Side-chain swaps in a nanobody against a MerR family regulator

The target is a MerR family transcriptional regulator from Actinomycetota, possibly one domain of it.

Target sequence: MEKDRRQGVYVISVAARLAEMHPQTLRMYERRGLLHPERAFNNRRRYSDDDLMRLRRIQELTSEGLNLSGVVRVLAMEKEMRVLKDKMANMEVEMTEAHRVMRQEILDIKSRIALRVKPVASIVQVKKVSRERPGR

Starting nanobody, numbered sequentially: EVQLVESGGGLVQAGGSLRLSCAASGFTSRNNLMTWYRQAPGKEREWVAAITYDGVSDYADSVKGRFTISRDNSKNTVYLQMNSLKPEDTAVYYCNVLILGSGGSSRSYWGQGTQVTVSS

All structures and effects described here are computed, and none has been confirmed by experiment.

The first step is p.Ala50Arg + p.Gly103Arg; swaps always name binder residues. Ala50 in CDR2 has no steady contact, while Gly103 in CDR3 hydrogen-bonds through its backbone to target Glu60. After these swaps, the binder is predicted to hold the target far more loosely, and the starting design remains the running best. No reliable pose emerges. Crowding or charge repulsion on this arginine-rich surface is plausible, but neither swap is isolated.

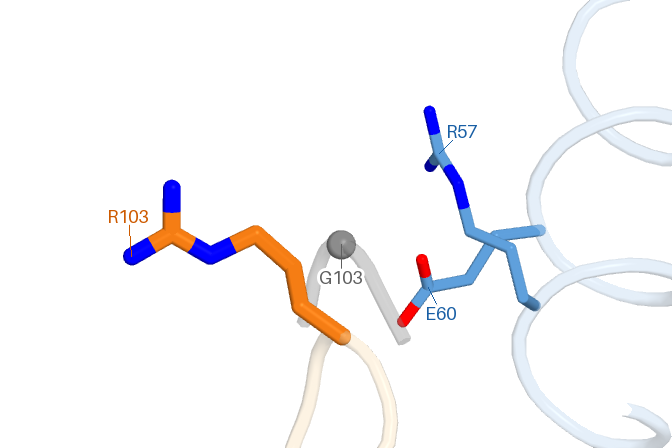
Close-up of p.Gly103Arg near target Arg57 and Glu60, with the old side chain gray, the new one orange and target residues blue. These views use one predicted model apiece and draw its polar contacts as dashes; the text counts only contacts that most of the models share.

Step 2 is p.Asn96Ser + p.Gly104Arg, both in CDR3. Asn96 hydrogen-bonds to target Lys3, and Gly104 grazes target Met53, Arg57 and Glu60. Once the pair is introduced, the modelled interaction is essentially unaltered, and neither swap is kept. Ser96 loses the hydrogen bond, while Arg104 forms a salt bridge with target Glu78 but lies near target Arg82. Gains and losses may cancel.

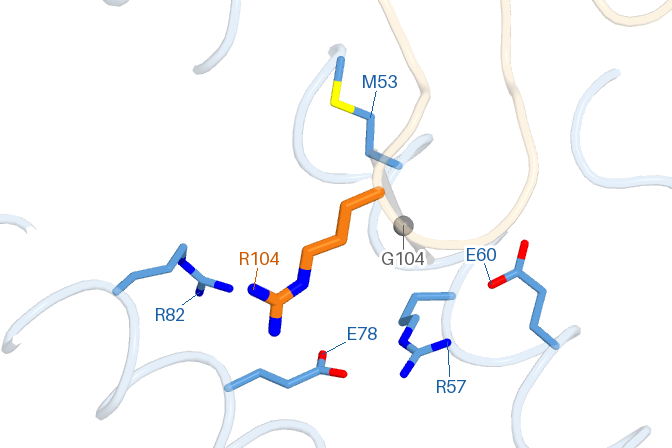
Close-up of p.Gly104Arg with target Met53, Glu60, Glu78 and Arg82.

Step 3 is p.Ser57Phe + p.Gly103His. Ser57 in CDR2 only brushes target Val14, and Gly103 has its bond to target Glu60. Relative to the running best, the variant probably binds about the same and is set aside. Both contacts persist, and neither ring finds anything more to grip.

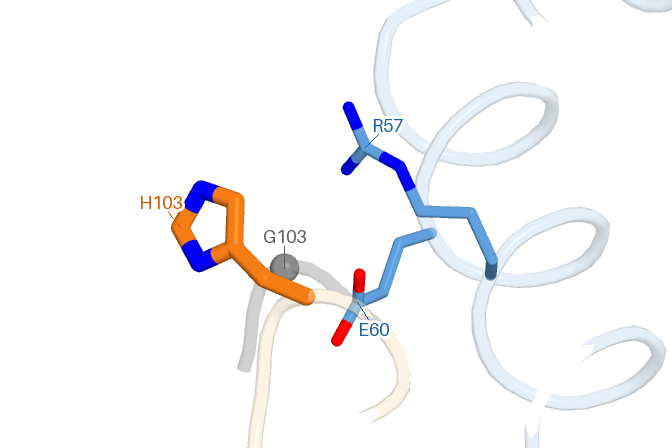
Close-up of p.Gly103His with target Arg57 and Glu60.

Step 4 is p.Gly101Tyr + p.Ser106Arg in CDR3. Gly101 lightly touches target Arg56 and Glu60, and Ser106 rests on target Met53. The predicted consequence for complex formation is a loss, so the pair is dropped. The binder has no dependable placement. Either larger side chain might crowd the target helix or distort the loop.

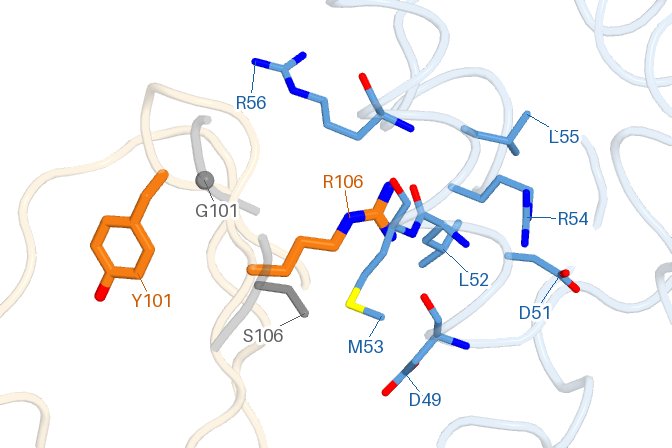
Close-up of p.Gly101Tyr + p.Ser106Arg, overlaid on the earlier pose, with target Asp49, Met53 and Arg56.

Step 5 is p.Thr52Ser + p.Ser106Asn. Thr52 in CDR2 lies against target Arg17 and Leu18, and Ser106 against target Met53. The pair presumably makes the binder far inferior to the running best and is discarded. With no trustworthy pose, the lost threonine methyl and the bulkier residue 106 are both possible causes.

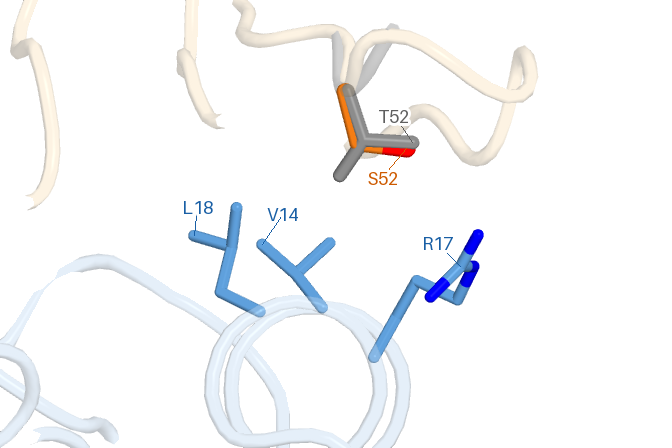
Close-up of p.Thr52Ser, overlaid on the earlier pose, with target Val14, Arg17 and Leu18.

Step 6 is p.Leu98Phe + p.Ser108Asp in CDR3. Leu98 packs against target Asp49, and Ser108 hardly reaches target Lys3. The pair improves predicted binding and becomes the running best. Phe98 keeps the Asp49 contact and adds target Leu18 and Leu52, while Asp108 forms a salt bridge with Lys3, despite sitting near the like-charged Asp49. Binder Leu100 also gains target Met53, though binder Thr52 loses Leu18. Fuller hydrophobic packing and the new charge pair may both contribute.

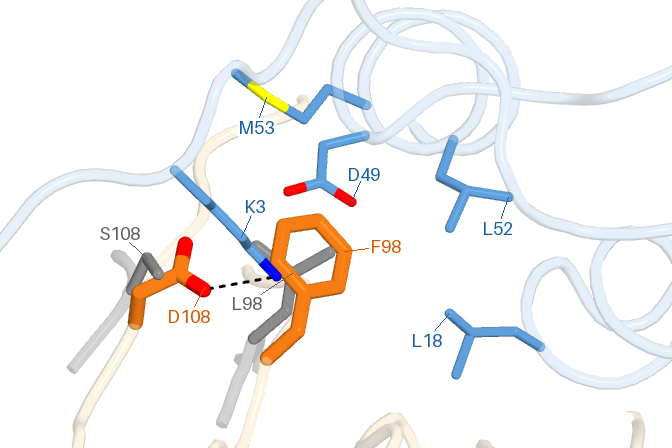
Close-up of p.Leu98Phe + p.Ser108Asp with target Lys3, Leu18, Asp49 and Leu52.

Step 7 is p.Asp58Ser alone. Asp58 in CDR2 touches target Val11 and forms a salt bridge with target Arg46. After the swap, the binder is expected to hold on more tightly, and Ser58 is carried forward. It hydrogen-bonds to the backbone of target Val9 and Val11. A small neutral hydroxyl apparently suits this loop well enough to outweigh the lost salt bridge, perhaps because a carboxylate is costly to strip of water.

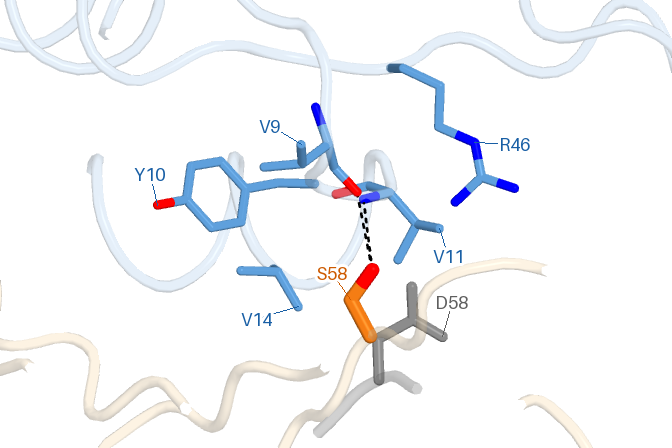
Close-up of p.Asp58Ser with target Val9, Val11 and Arg46.

Step 8 is p.Gly103Leu, at the residue whose backbone bonds to target Glu60. With leucine in place, the computed interaction is about the same, and glycine stays. The bond survives, although binder Ser58 loses its link to target Val9. As with histidine, the side chain seems to add little to a contact made by the main chain.

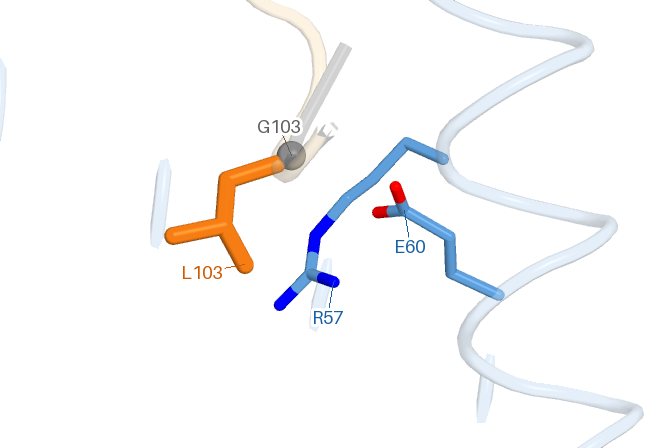
Close-up of p.Gly103Leu with target Arg57 and Glu60.

Step 9 is p.Leu33Tyr. Leu33 in CDR1 nestles against target Tyr10, Val14 and Leu18. Relative to the running best, the variant probably binds far worse, so leucine is retained. No convincing complex is predicted. The longer, rigid ring and its polar hydroxyl likely fit poorly in a hydrophobic patch that leucine already fills.

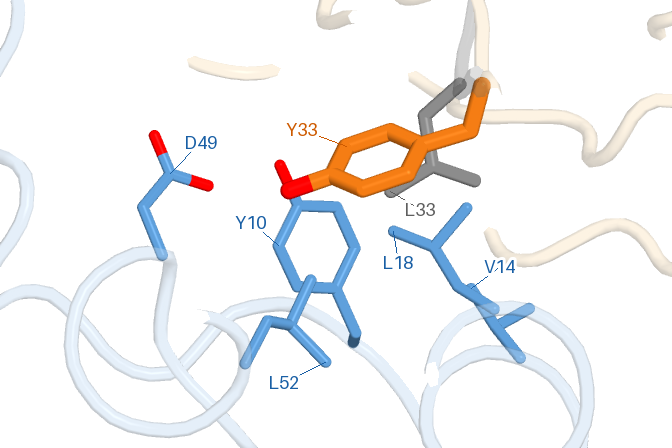
Close-up of p.Leu33Tyr, overlaid on the earlier pose, with target Tyr10, Val14 and Leu18.

Step 10 is p.Ala50Ile + p.Val56Phe in CDR2. In the running best, Ala50 now meets target Tyr10, and Val56 covers target Ser13 and Val14. The modelled result is a large loss of binding, and the pair is rejected. The pose becomes uncertain. Both swaps add bulk where the chains already meet, so either could push them apart.

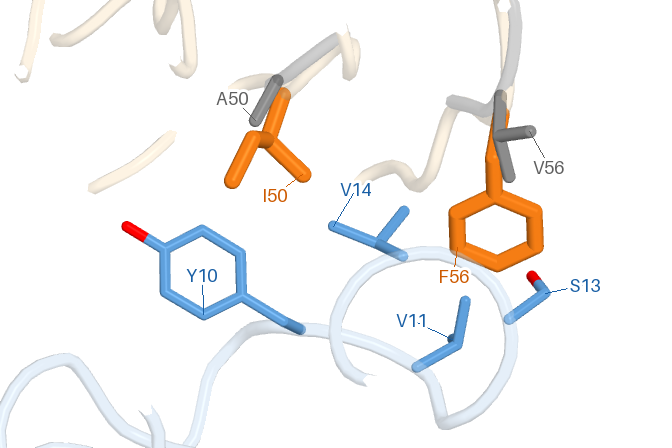
Close-up of p.Ala50Ile + p.Val56Phe, overlaid on the earlier pose, with target Tyr10, Ser13 and Val14.

Step 11 is p.Ala50Gly + p.Gly103Asp. Ala50 supplies a methyl group to target Tyr10, and Gly103 bonds to target Glu60. These swaps presumably leave the binder inferior to the running best and are not adopted. Gly50 has no steady contact, binder Leu33 loses target Val14, and Asp103 only skims target Arg57 and Glu60. A gap at position 50, repulsion between Asp103 and Glu60, or both could be responsible.

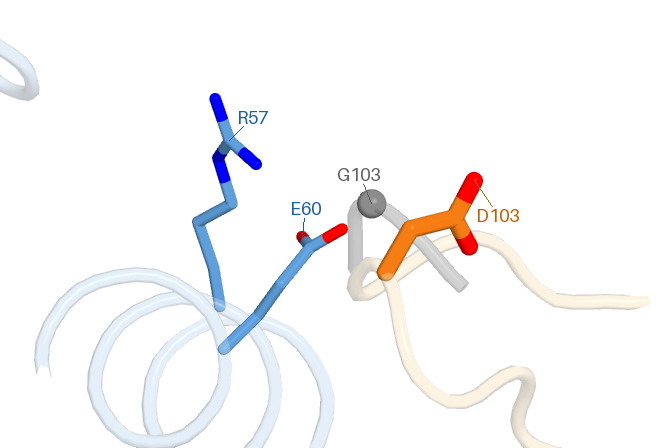
Close-up of p.Gly103Asp with target Arg57 and Glu60.

Step 12 is p.Ser58Ala + p.Gly101Arg. Ser58 bonds to the backbone of target Val9 and Val11, and Gly101 sits at the edge of target Arg56 and Glu60. The pair severely impairs predicted binding and is dropped. No pose is well supported. Alanine lacks the bonding hydroxyl, and arginine brings bulk and positive charge close to Arg56, but their effects cannot be separated.

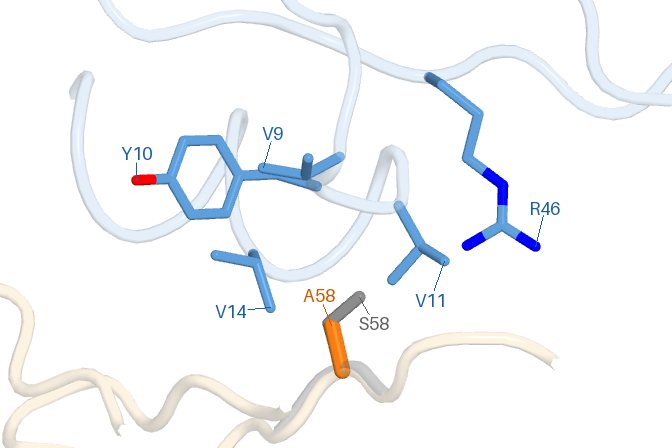
Close-up of p.Ser58Ala, overlaid on the earlier pose, with target Val9, Val11 and Arg46.

Step 13 is p.Leu100Arg. Leu100 in CDR3 packs among target Leu18, Leu52, Met53 and Arg56. After the swap, the predicted hold is far looser, and leucine stays. The binder adopts a different pose, with Arg100 against target His36 and Glu38 and hydrogen-bonded to the backbone of target Pro37. The original site, largely hydrophobic and flanked by an arginine, probably cannot accommodate the positive charge.

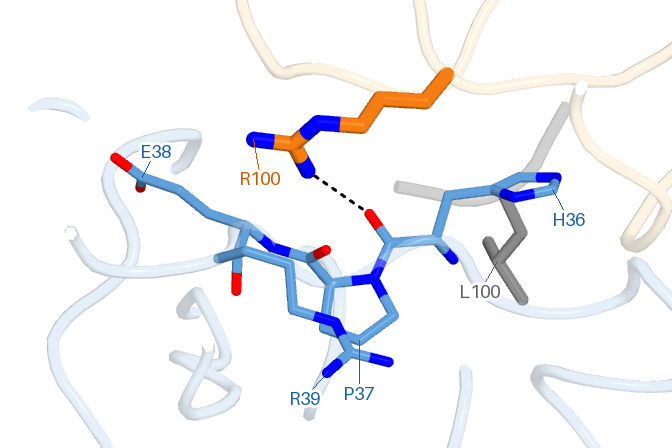
Close-up of p.Leu100Arg, with the old binder overlaid on the new pose, near target His36, Pro37 and Glu38.

Step 14 is p.Ser57Thr + p.Ser106Gly. Ser57 brushes target Val11 and Val14, and Ser106 leans on target Met53. Once these swaps are introduced, the modelled interaction strengthens, and the variant becomes the running best. Thr57 remains marginal, adding a light touch on target Ser13, while Gly106 trades Met53 for a backbone hydrogen bond to target Arg5. Glycine may let the loop settle closer, consistent with the losses in variants carrying arginine or asparagine here, although no step isolates it.

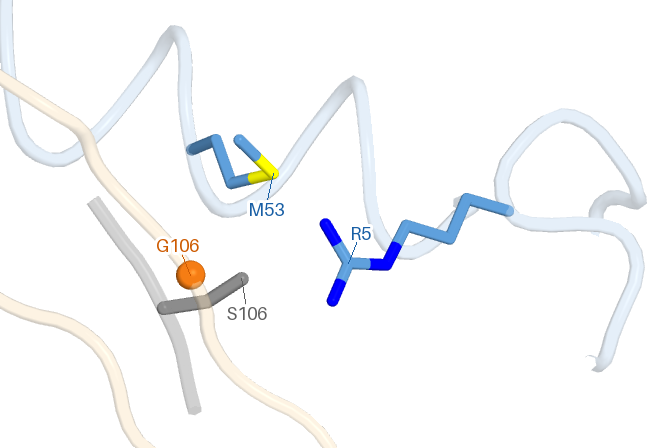
Close-up of p.Ser106Gly with target Arg5 and Met53.

Step 15 is p.Asn96Glu, replacing the asparagine that hydrogen-bonds to target Lys3. The variant probably binds about as well as the running best and is not kept. Glu96 forms a salt bridge with Lys3, but binder Tyr37 loses contact with that lysine. Because binder Asp108 already pairs with Lys3, a second acid may add little.

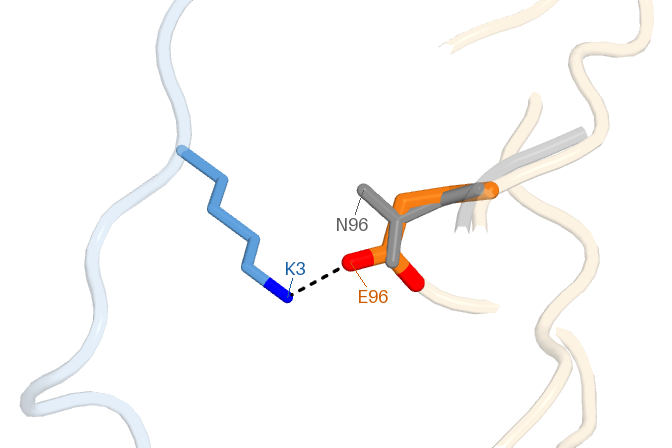
Close-up of p.Asn96Glu with target Lys3.

The overall best design comes from step 14 and carries p.Ser57Thr + p.Asp58Ser + p.Leu98Phe + p.Ser106Gly + p.Ser108Asp. It is predicted to bind far better than the start, with a confidently modelled interface.

Final sequence: EVQLVESGGGLVQAGGSLRLSCAASGFTSRNNLMTWYRQAPGKEREWVAAITYDGVTSYADSVKGRFTISRDNSKNTVYLQMNSLKPEDTAVYYCNVFILGSGGSGRDYWGQGTQVTVSS

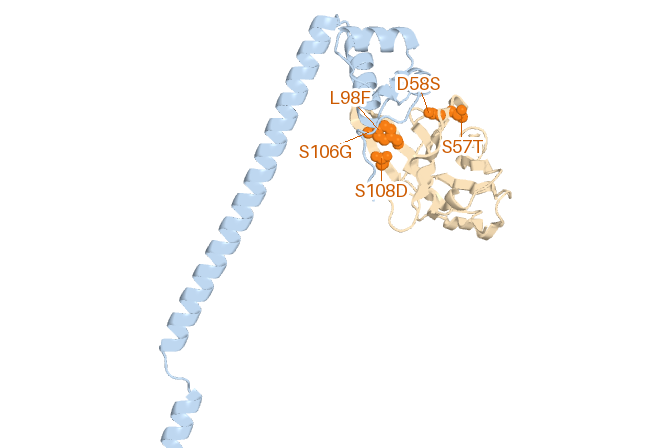
The whole final complex, with the target pale blue, the binder pale orange and side chains that differ from the start as orange spheres.

For this target, the predictions favor a closely fitted hydrophobic center. Binder Leu33, Ala50, Thr52 and Val56 cover target Tyr10, Ser13 and Val14, while binder Phe98 and Leu100 cover target Leu18, Leu52 and Met53. Single swaps argue directly against tyrosine at 33 and arginine at 100. Alanine appears to be the preferred size at 50, though every alternative comes with a second swap.

Around that center, the predictions favor a small hydroxyl at binder position 58 for the backbone of target Val11, and acids at 54 and 108 for target Arg17 and for Lys3 and Arg5, respectively. Binder framework residues Tyr37, Trp47 and Trp110 add packing near the target's N-terminus. Glycines suit binder positions 103 and 106, which bond through the backbone to target Glu60 and Arg5, although 103 also tolerates histidine or leucine. Paired swaps counsel caution over bulk at 56, 101 and 106 and charge at 103. A salt bridge alone is no guarantee: the new ones at 96 and 104 bring no predicted gain, and giving up the one at 58 does.